A tryptophan on a strand, with charged helices nearby, marks this site on the target, a Mur ligase C-terminal domain-containing protein from Alphaproteobacteria. The binder is a nanobody, and each chain is numbered sequentially. Every structure here, and every gain, loss or tie, is estimated by computation rather than measured.

Target sequence: MKNSLAVLACLSALGVDIMRSLPALARVSAPAGRGARTLFDTPDGPILLIDESYNANPASVRAALAAMATTPREAYPRRVAVLGDMLELGQAAADLHRGLKDAIDAAGVDLVLACGPQMRLLFDGLTPGQRGAWAETSLALVEALIDTVRPGDVVMIKGSLGTNMAPLLAALMARFRPARSGG

Starting nanobody: QVQLVESGGGLVQAGGSLRLSCAASRRTDSEYAMAWFRQAPGKEREFVAKITSRGGRTTYGDSVKGRFTISRDKGKNTVYLQMDSLKPEDTAVYYCAAQEGGYVTVSEEDFDYWGQGTQVTVSS

Predicted complex (target, then binder):
């Protein structure tokens, strides 16, 4: 408690809007790619980014989906999952990617964007309403991501390190203004 | 199922213009990306242009960038290809194609529905 108050005081002294910093302060302890949360402040409402992009395996993807599902629908009516291939799964890879549909449904995910040949197997099994976009690579998915995300979205991004989800994060940062200024 | 019918092909002199139309049997604007491909005699089918199901973003093959424009008709099931500054190398059968929305690809094997094609011949 006292340490959090000291951080808020420092942010105020640097001219940072405390009200806009509260969600970012709550996420200060989460490392980049391991649950870091970024609030984008748009004229038409907020967008929440949950960065889970450090790596991925079936258990960690399921956990990230469940964590995203804890976001309140009142604040973020639409749940968008952005998934890249899970690598190094051997001969079980196809079934493990297809099997993520159960976790997507359980988490109440409204829309999926995906990249990579294994994630195409998941994407093909989604309902038409859940299909946002699929591309061969994260870079090829960027334009579709920017066109899809809108105010009211919570967006969770996850994939194996080798799938390189960073272009998607960079594109969101370039397109939308993070509520926390100065970076 | 979507049925696609191309029209507007013909003979045109180099430097001229032509507009192709593709009529779809049902609404495509929210569920399908639409594309044009072409095939010259003895060659593989080549990607020409695509318009997405969402946002209306367009993609062009390198050989036609700046000369060709793909568009959709508002409130209708029609896609157009406006072809300007035509060259003899543009001579081909032009095919309209559709893929279910969401797939970011221009490979012909990812398109599920195809028209019969319309011949465009550009004379020197």
């Amino acid at each position: 408690m006292k340490n959090s108050l000291a951080v808020l005081a420092c942010l105020s002294a640097l001219g940072v809007d405390i009200m806009r910093s509260l969600p970012a302060l709550a996420r200060v302890s989460a490392p980049a790619g391991r649950g870091a949360r970024t609030l984008f402040d748009t004229p038409d409402g907020p967008i929440l980014l949950i960065d889970e992009s450090y790596n991925a395996n079936p258990a960690s993807v399921r956990a990230a989906l469940a964590a995203m599902a804890t976001t309140p629908r009142e604040a973020y009516p639409r749940r968008v999952a952005v998934l890249g291939d899970m690598l190094e799964l051997g001969q079980a890879a196809a079934d493990l990617h297809r099997g993520l549909k159960d976790a997507i449904d359980a988490a109440g995910v409204d829309l999926v964007l995906a990249c990579g040949p294994q994630m195409r197997l998941l994407f093909d099994g989604l309902t038409p309403g859940q299909r946002g976009a699929w591309a061969e690579t994260s870079l090829a998915l960027v334009e579709a991501l920017i066109d899809t995300v809108r105010p009211g979205d919570v967006v969770m991004i996850k994939g194996s390190l080798g799938t390189n989800m960073a272009p998607l994060l960079a594109a969101l940062m370039a397109r939308f203004r993070p509520a926390r200024s100065g970076g | 199922q979507v049925q696609l019918v191309e029209s507007g092909g013909g003979l045109v002199q180099a430097g001229g213009s032509l507009r192709l139309s593709c009529a779809a049997s049902r609404r495509t604007d929210s569920e399908y990306a639409m594309a044009w491909f072409r095939q010259a005699p003895g060659k593989e089918r080549e990607f020409v242009a695509k318009i997405t199901s969402r946002g209306g973003r367009t993609t062009y093959g390198d050989s036609v960038k700046g000369r060709f424009t793909i568009s959709r008709d508002k409130g209708k099931n029609t896609v157009y290809l406006q072809m300007d500054s035509l060259k003899p190398e543009d001579t081909a059968v032009y095919y309209c194609a559709a893929q279910e929305g969401g797939y970011v690809t221009v490979s012909e094997e990812d398109f599920d529905y195809w028209g019969q094609g319309t011949q465009v011949t550009v004379s020197s």

Initially, the binder's CDR3 loop pairs its backbone with target W134, binder Y103 rests against target R120, F123 and W134, and CDR2 reaches toward target E143 and D147. Each candidate adds a mutation to the parent, the best design so far.

## Candidate 1: E100V

Binder E100, in CDR3, forms a salt bridge with target R131. Does E100V carry a binding penalty?

Result: None is predicted, and no bonus either, so the parent stays. Valine only grazes R131, which suggests that the salt bridge contributes little.

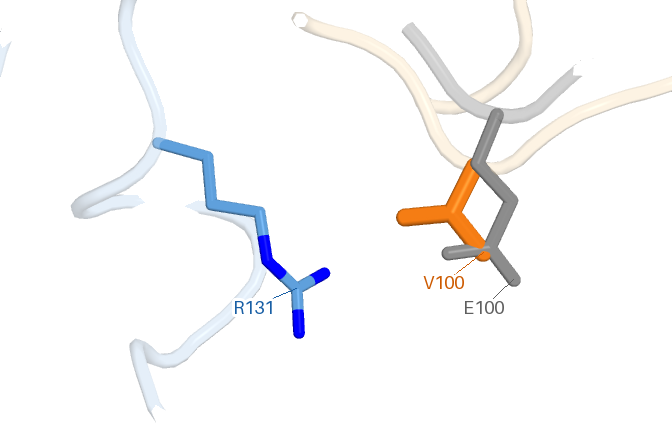
E100V beside target R131, with the old side chain gray, the new one orange and target residues blue. Dashes in these pictures mark polar contacts in a single prediction; the text follows the consensus of the predictions, so the two can differ.

## Candidate 2: D110Q

Binder D110, also in CDR3, forms a salt bridge with target R120. Would D110Q be a step backward?

Result: Yes, predicted binding worsens greatly, and the mutation is dropped. No reliable pose emerges. Neutral glutamine cannot balance arginine's charge, so this pairing probably helps anchor the loop.

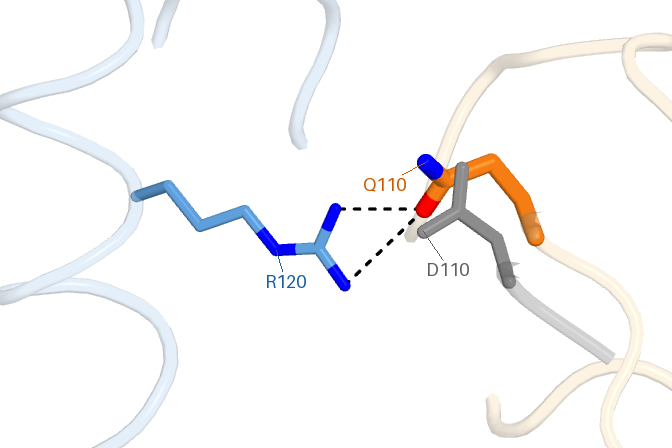
D110Q with target R120.

## Candidate 3: S53L

Binder S53, in CDR2, has no lasting contact with the target. How does S53L rate as a change to binding?

Result: Beneficial, by prediction, and it joins the parent. Leucine makes no steady contact either, but binder T105 now lies against target W134, while E100 loses its salt bridge. The effect is probably indirect, perhaps through how the loops settle.

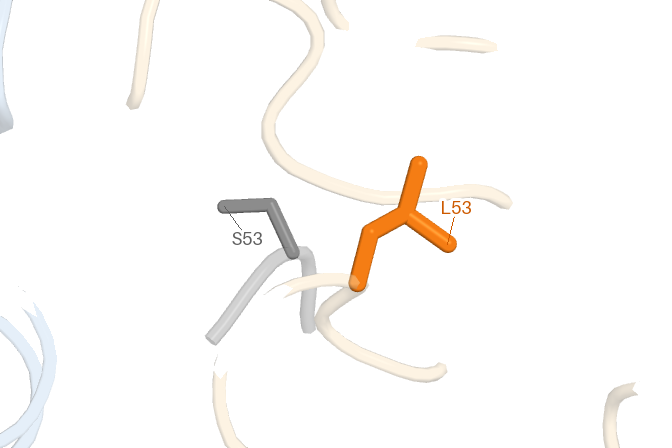
S53L, with the old binder laid onto the new pose and no target residue near enough to draw.

## Candidate 4: V104I

Binder V104, in CDR3, shares a backbone hydrogen bond with target W134 and nestles against W134 and A135. Is there a binding cost to V104I?

Result: Yes, a penalty is predicted, so valine stays. Isoleucine keeps those interactions and also reaches target A133 and L141. Wider contact need not mean better fit, and the extra carbon may crowd a snug space.

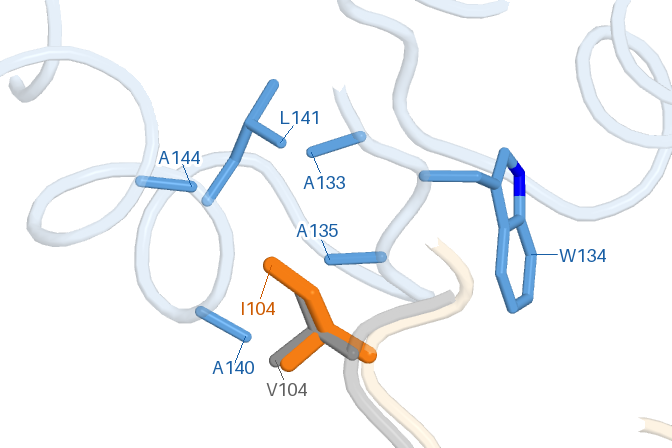
V104I among target A133, W134, A135, A140, L141 and A144.

## Candidate 5: A33Q

Binder A33, in CDR1, makes no steady target contact. Would A33Q set this binder back?

Result: Yes, modelled binding worsens, and alanine is retained. Glutamine finds no partner on the target, and binder T105 loses its contact with target W134. The longer side chain may disturb the neighboring CDR3.

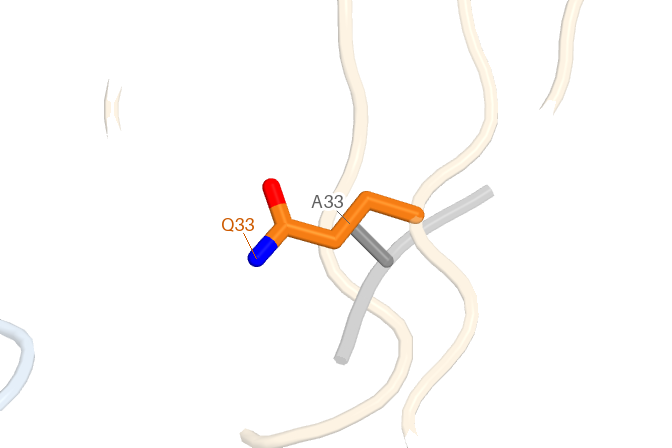
A33Q, with no target residue close enough to show.

## Candidate 6: Y32F

Binder Y32, in CDR1, lightly brushes target G132 and A144. What rating does Y32F deserve?

Result: Harmful, by the prediction, so the parent stands. Phenylalanine has no steady target contact. The missing hydroxyl may help position the ring or its loop, though the contacts do not show how.

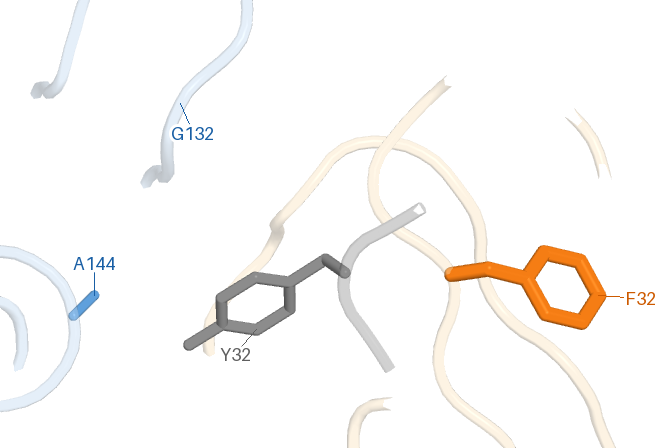
Y32F near target G132 and A144.

## Candidate 7: E100Y

In the current parent, binder E100 has no stable partner on the target. Any binding penalty from E100Y?

Result: Yes, a large predicted penalty, and the candidate is set aside. Its pose is too uncertain to read contacts from. Since valine was tolerated earlier, the ring's bulk is a likelier cause than the lost charge.

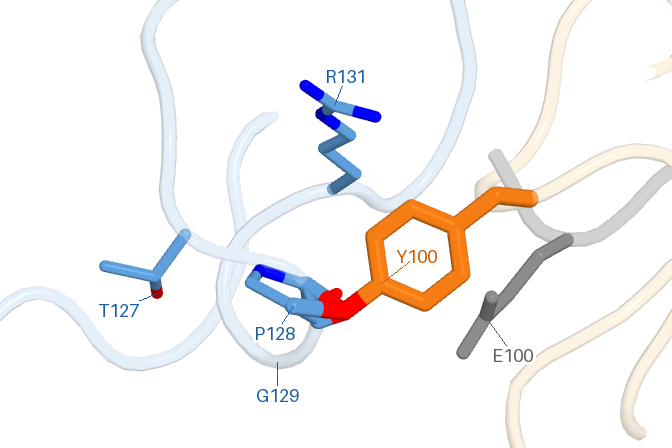
E100Y near target T127, P128, G129 and R131.

## Candidate 8: G55D

Binder G55, in CDR2, just grazes target D147. Would G55D be a step backward?

Result: Yes, a long one in predicted binding, so glycine remains. No dependable pose is found. Aspartate may be repelled by D147, or the turn may need glycine's backbone freedom.

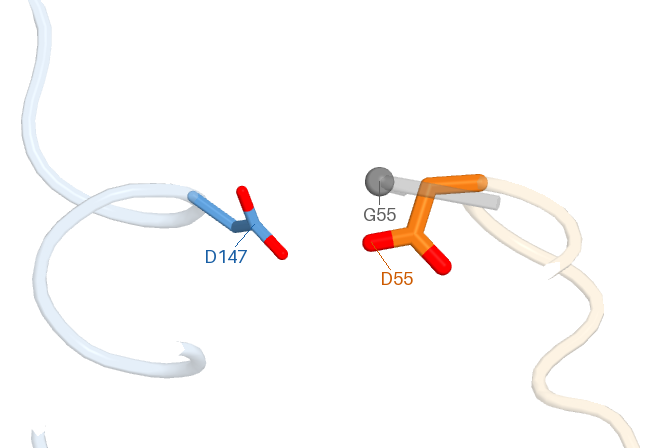
G55D beside target D147.

## Candidate 9: E100V

Binder E100 still lacks a steady target contact, and the parent now carries S53L. How does E100V rate in this setting?

Result: Beneficial, according to the prediction, and it is carried forward. Valine makes no steady contact either, so the interface offers no direct explanation. With the salt bridge already gone, replacing an unpaired charge with a compact side chain may pay off where it previously broke even.

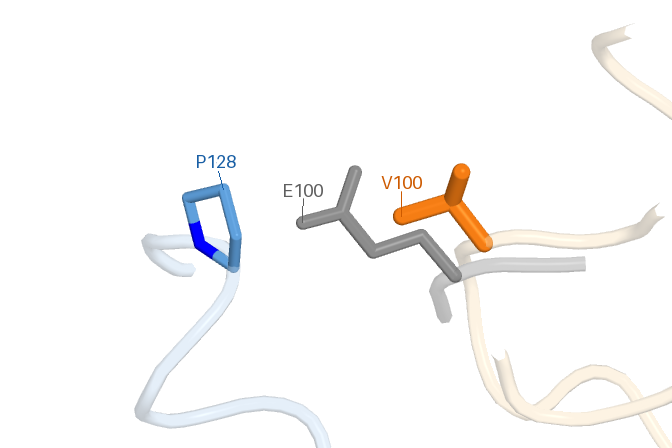
E100V near target P128.

## Candidate 10: Y32W

Binder Y32 now skims target G132, A133 and A144. Does Y32W cost any binding?

Result: Yes, a penalty is computed, and tyrosine stays. Tryptophan holds no steady target contact, perhaps because its larger ring cannot sit where tyrosine does.

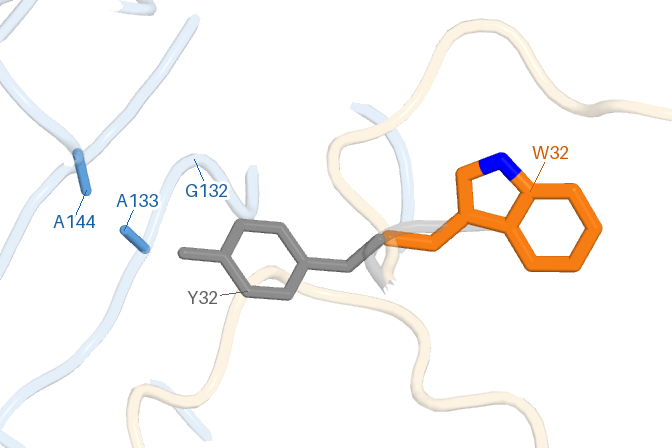
Y32W near target G132, A133 and A144.

## Candidate 11: R57K

Binder R57, in CDR2, lies against target E143 and D147 and forms salt bridges with both. Would R57K be a setback?

Result: Yes, predicted binding falls sharply, and arginine is kept. The lysine variant has no trustworthy pose. Positive charge alone seems insufficient, and arginine's reach and broad, flat tip probably suit this acidic helix better.

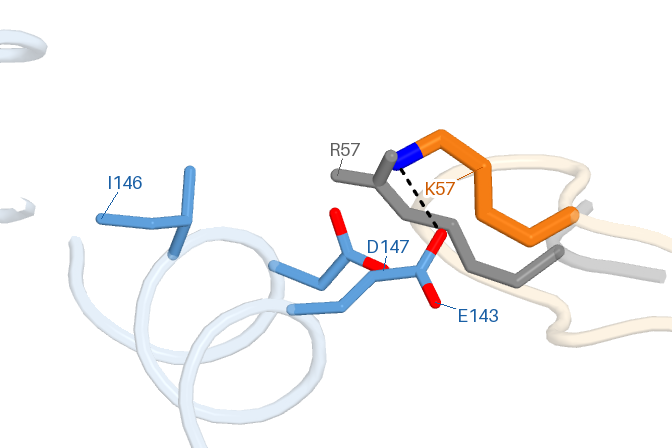
R57K facing target E143, I146 and D147.

## Candidate 12: G102V

Binder G102, in CDR3, shares a backbone hydrogen bond with target W134. How would you rate G102V?

Result: Neutral, by prediction, so the parent is unchanged. Valine keeps that bond, adds a backbone bond to target G132 and leans on A133, while binder V100 meets target P128. However, binder V104 loses its packing against W134, and binder R54 approaches the like-charged target R150. Gains and losses may cancel.

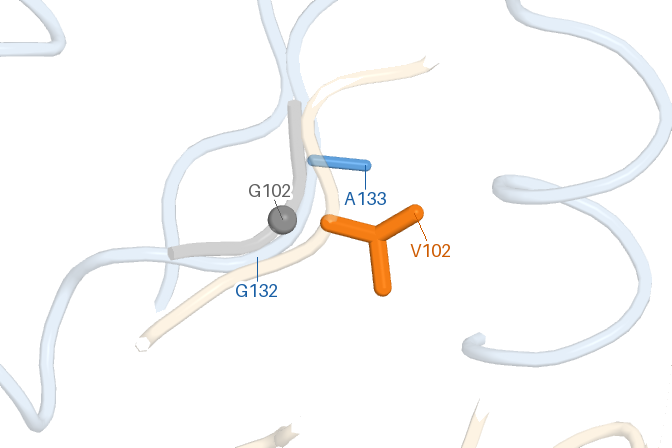
G102V beside target G132 and A133.

## Candidate 13: Y32L

Binder Y32 remains in faint contact with target G132, A133 and A144. Any binding penalty from Y32L?

Result: Yes, a severe one is predicted, and the mutation is discarded. Leucine has no lasting target contact. Together with the phenylalanine and tryptophan results, this suggests that both tyrosine's ring and its hydroxyl matter, possibly for shaping the binder itself.

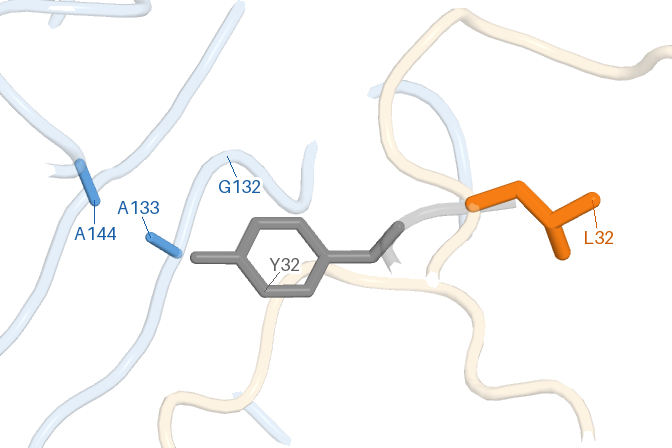
Y32L near target G132, A133 and A144.

## Candidate 14: G102E

Binder G102 still pairs with the backbone of target W134. Would G102E be a step backward?

Result: No, a predicted step forward, and it enters the parent. Like valine, glutamate makes backbone bonds to target G132 and W134 and rests on A133, while binder V100 meets target P128. Binder R57 loses its salt bridge to target E143, but V104 keeps its packing on W134. Glutamate's unbranched base may allow the extended pairing without displacing V104.

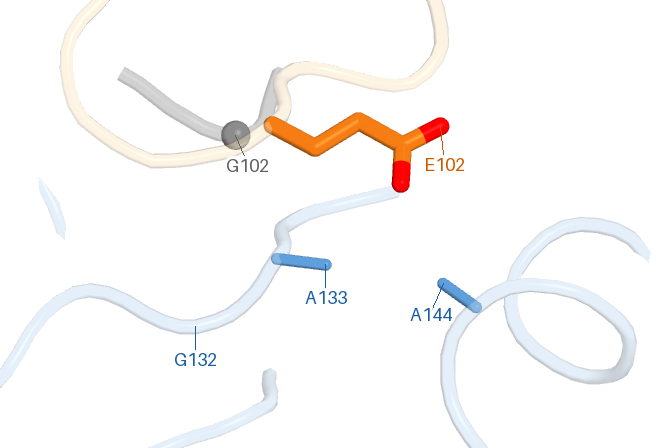
G102E with target G132, A133 and A144.

## Candidate 15: T105E

Binder T105, in CDR3, lies against target W134. How does T105E rate for binding?

Result: Beneficial, as modelled, and it is kept. Glutamate lies along target A135 and E136 and hydrogen-bonds to the E136 backbone. These contacts apparently outweigh the repulsion from E136's nearby negative charge.

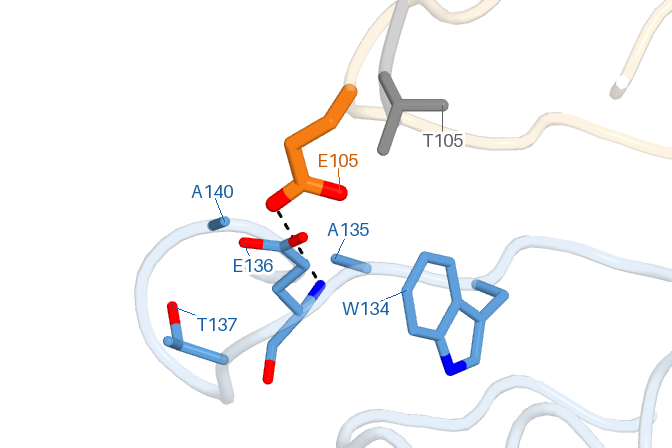
T105E among target W134, A135, E136, T137 and A140.

## What the predictions favor

The best design combines S53L + E100V + G102E + T105E. It is predicted to bind far better than the start, with a confidently modelled interface.

Final nanobody: QVQLVESGGGLVQAGGSLRLSCAASRRTDSEYAMAWFRQAPGKEREFVAKITLRGGRTTYGDSVKGRFTISRDKGKNTVYLQMDSLKPEDTAVYYCAAQVGEYVEVSEEDFDYWGQGTQVTVSS

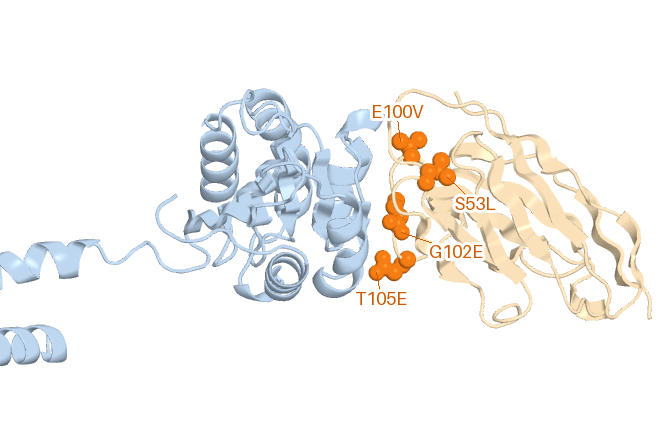
The final complex, with the target pale blue, the binder pale orange and side chains that differ from the start as orange spheres.

The predictions favor a CDR3 that follows the target from G132 to E136. Binder E102 and V104 supply backbone pairing, with valine preferred over isoleucine at 104, and E105 reaches the E136 backbone. Binder Y103, never varied, covers target R120, F123 and W134 and hydrogen-bonds to D124. On either side, the models favor an acidic residue at binder 110 for target R120, and arginine at binder 57 for target D147.

Positions with little direct contact matter too. The favored binder residues are tyrosine at 32, alanine at 33, leucine at 53, glycine at 55 and, alongside that leucine, a compact valine at 100 near target P128. The predictions argue against a bulky ring at 100, an acid at 55 beside target D147, and assuming that a similar side chain can stand in for Y32, R57 or V104.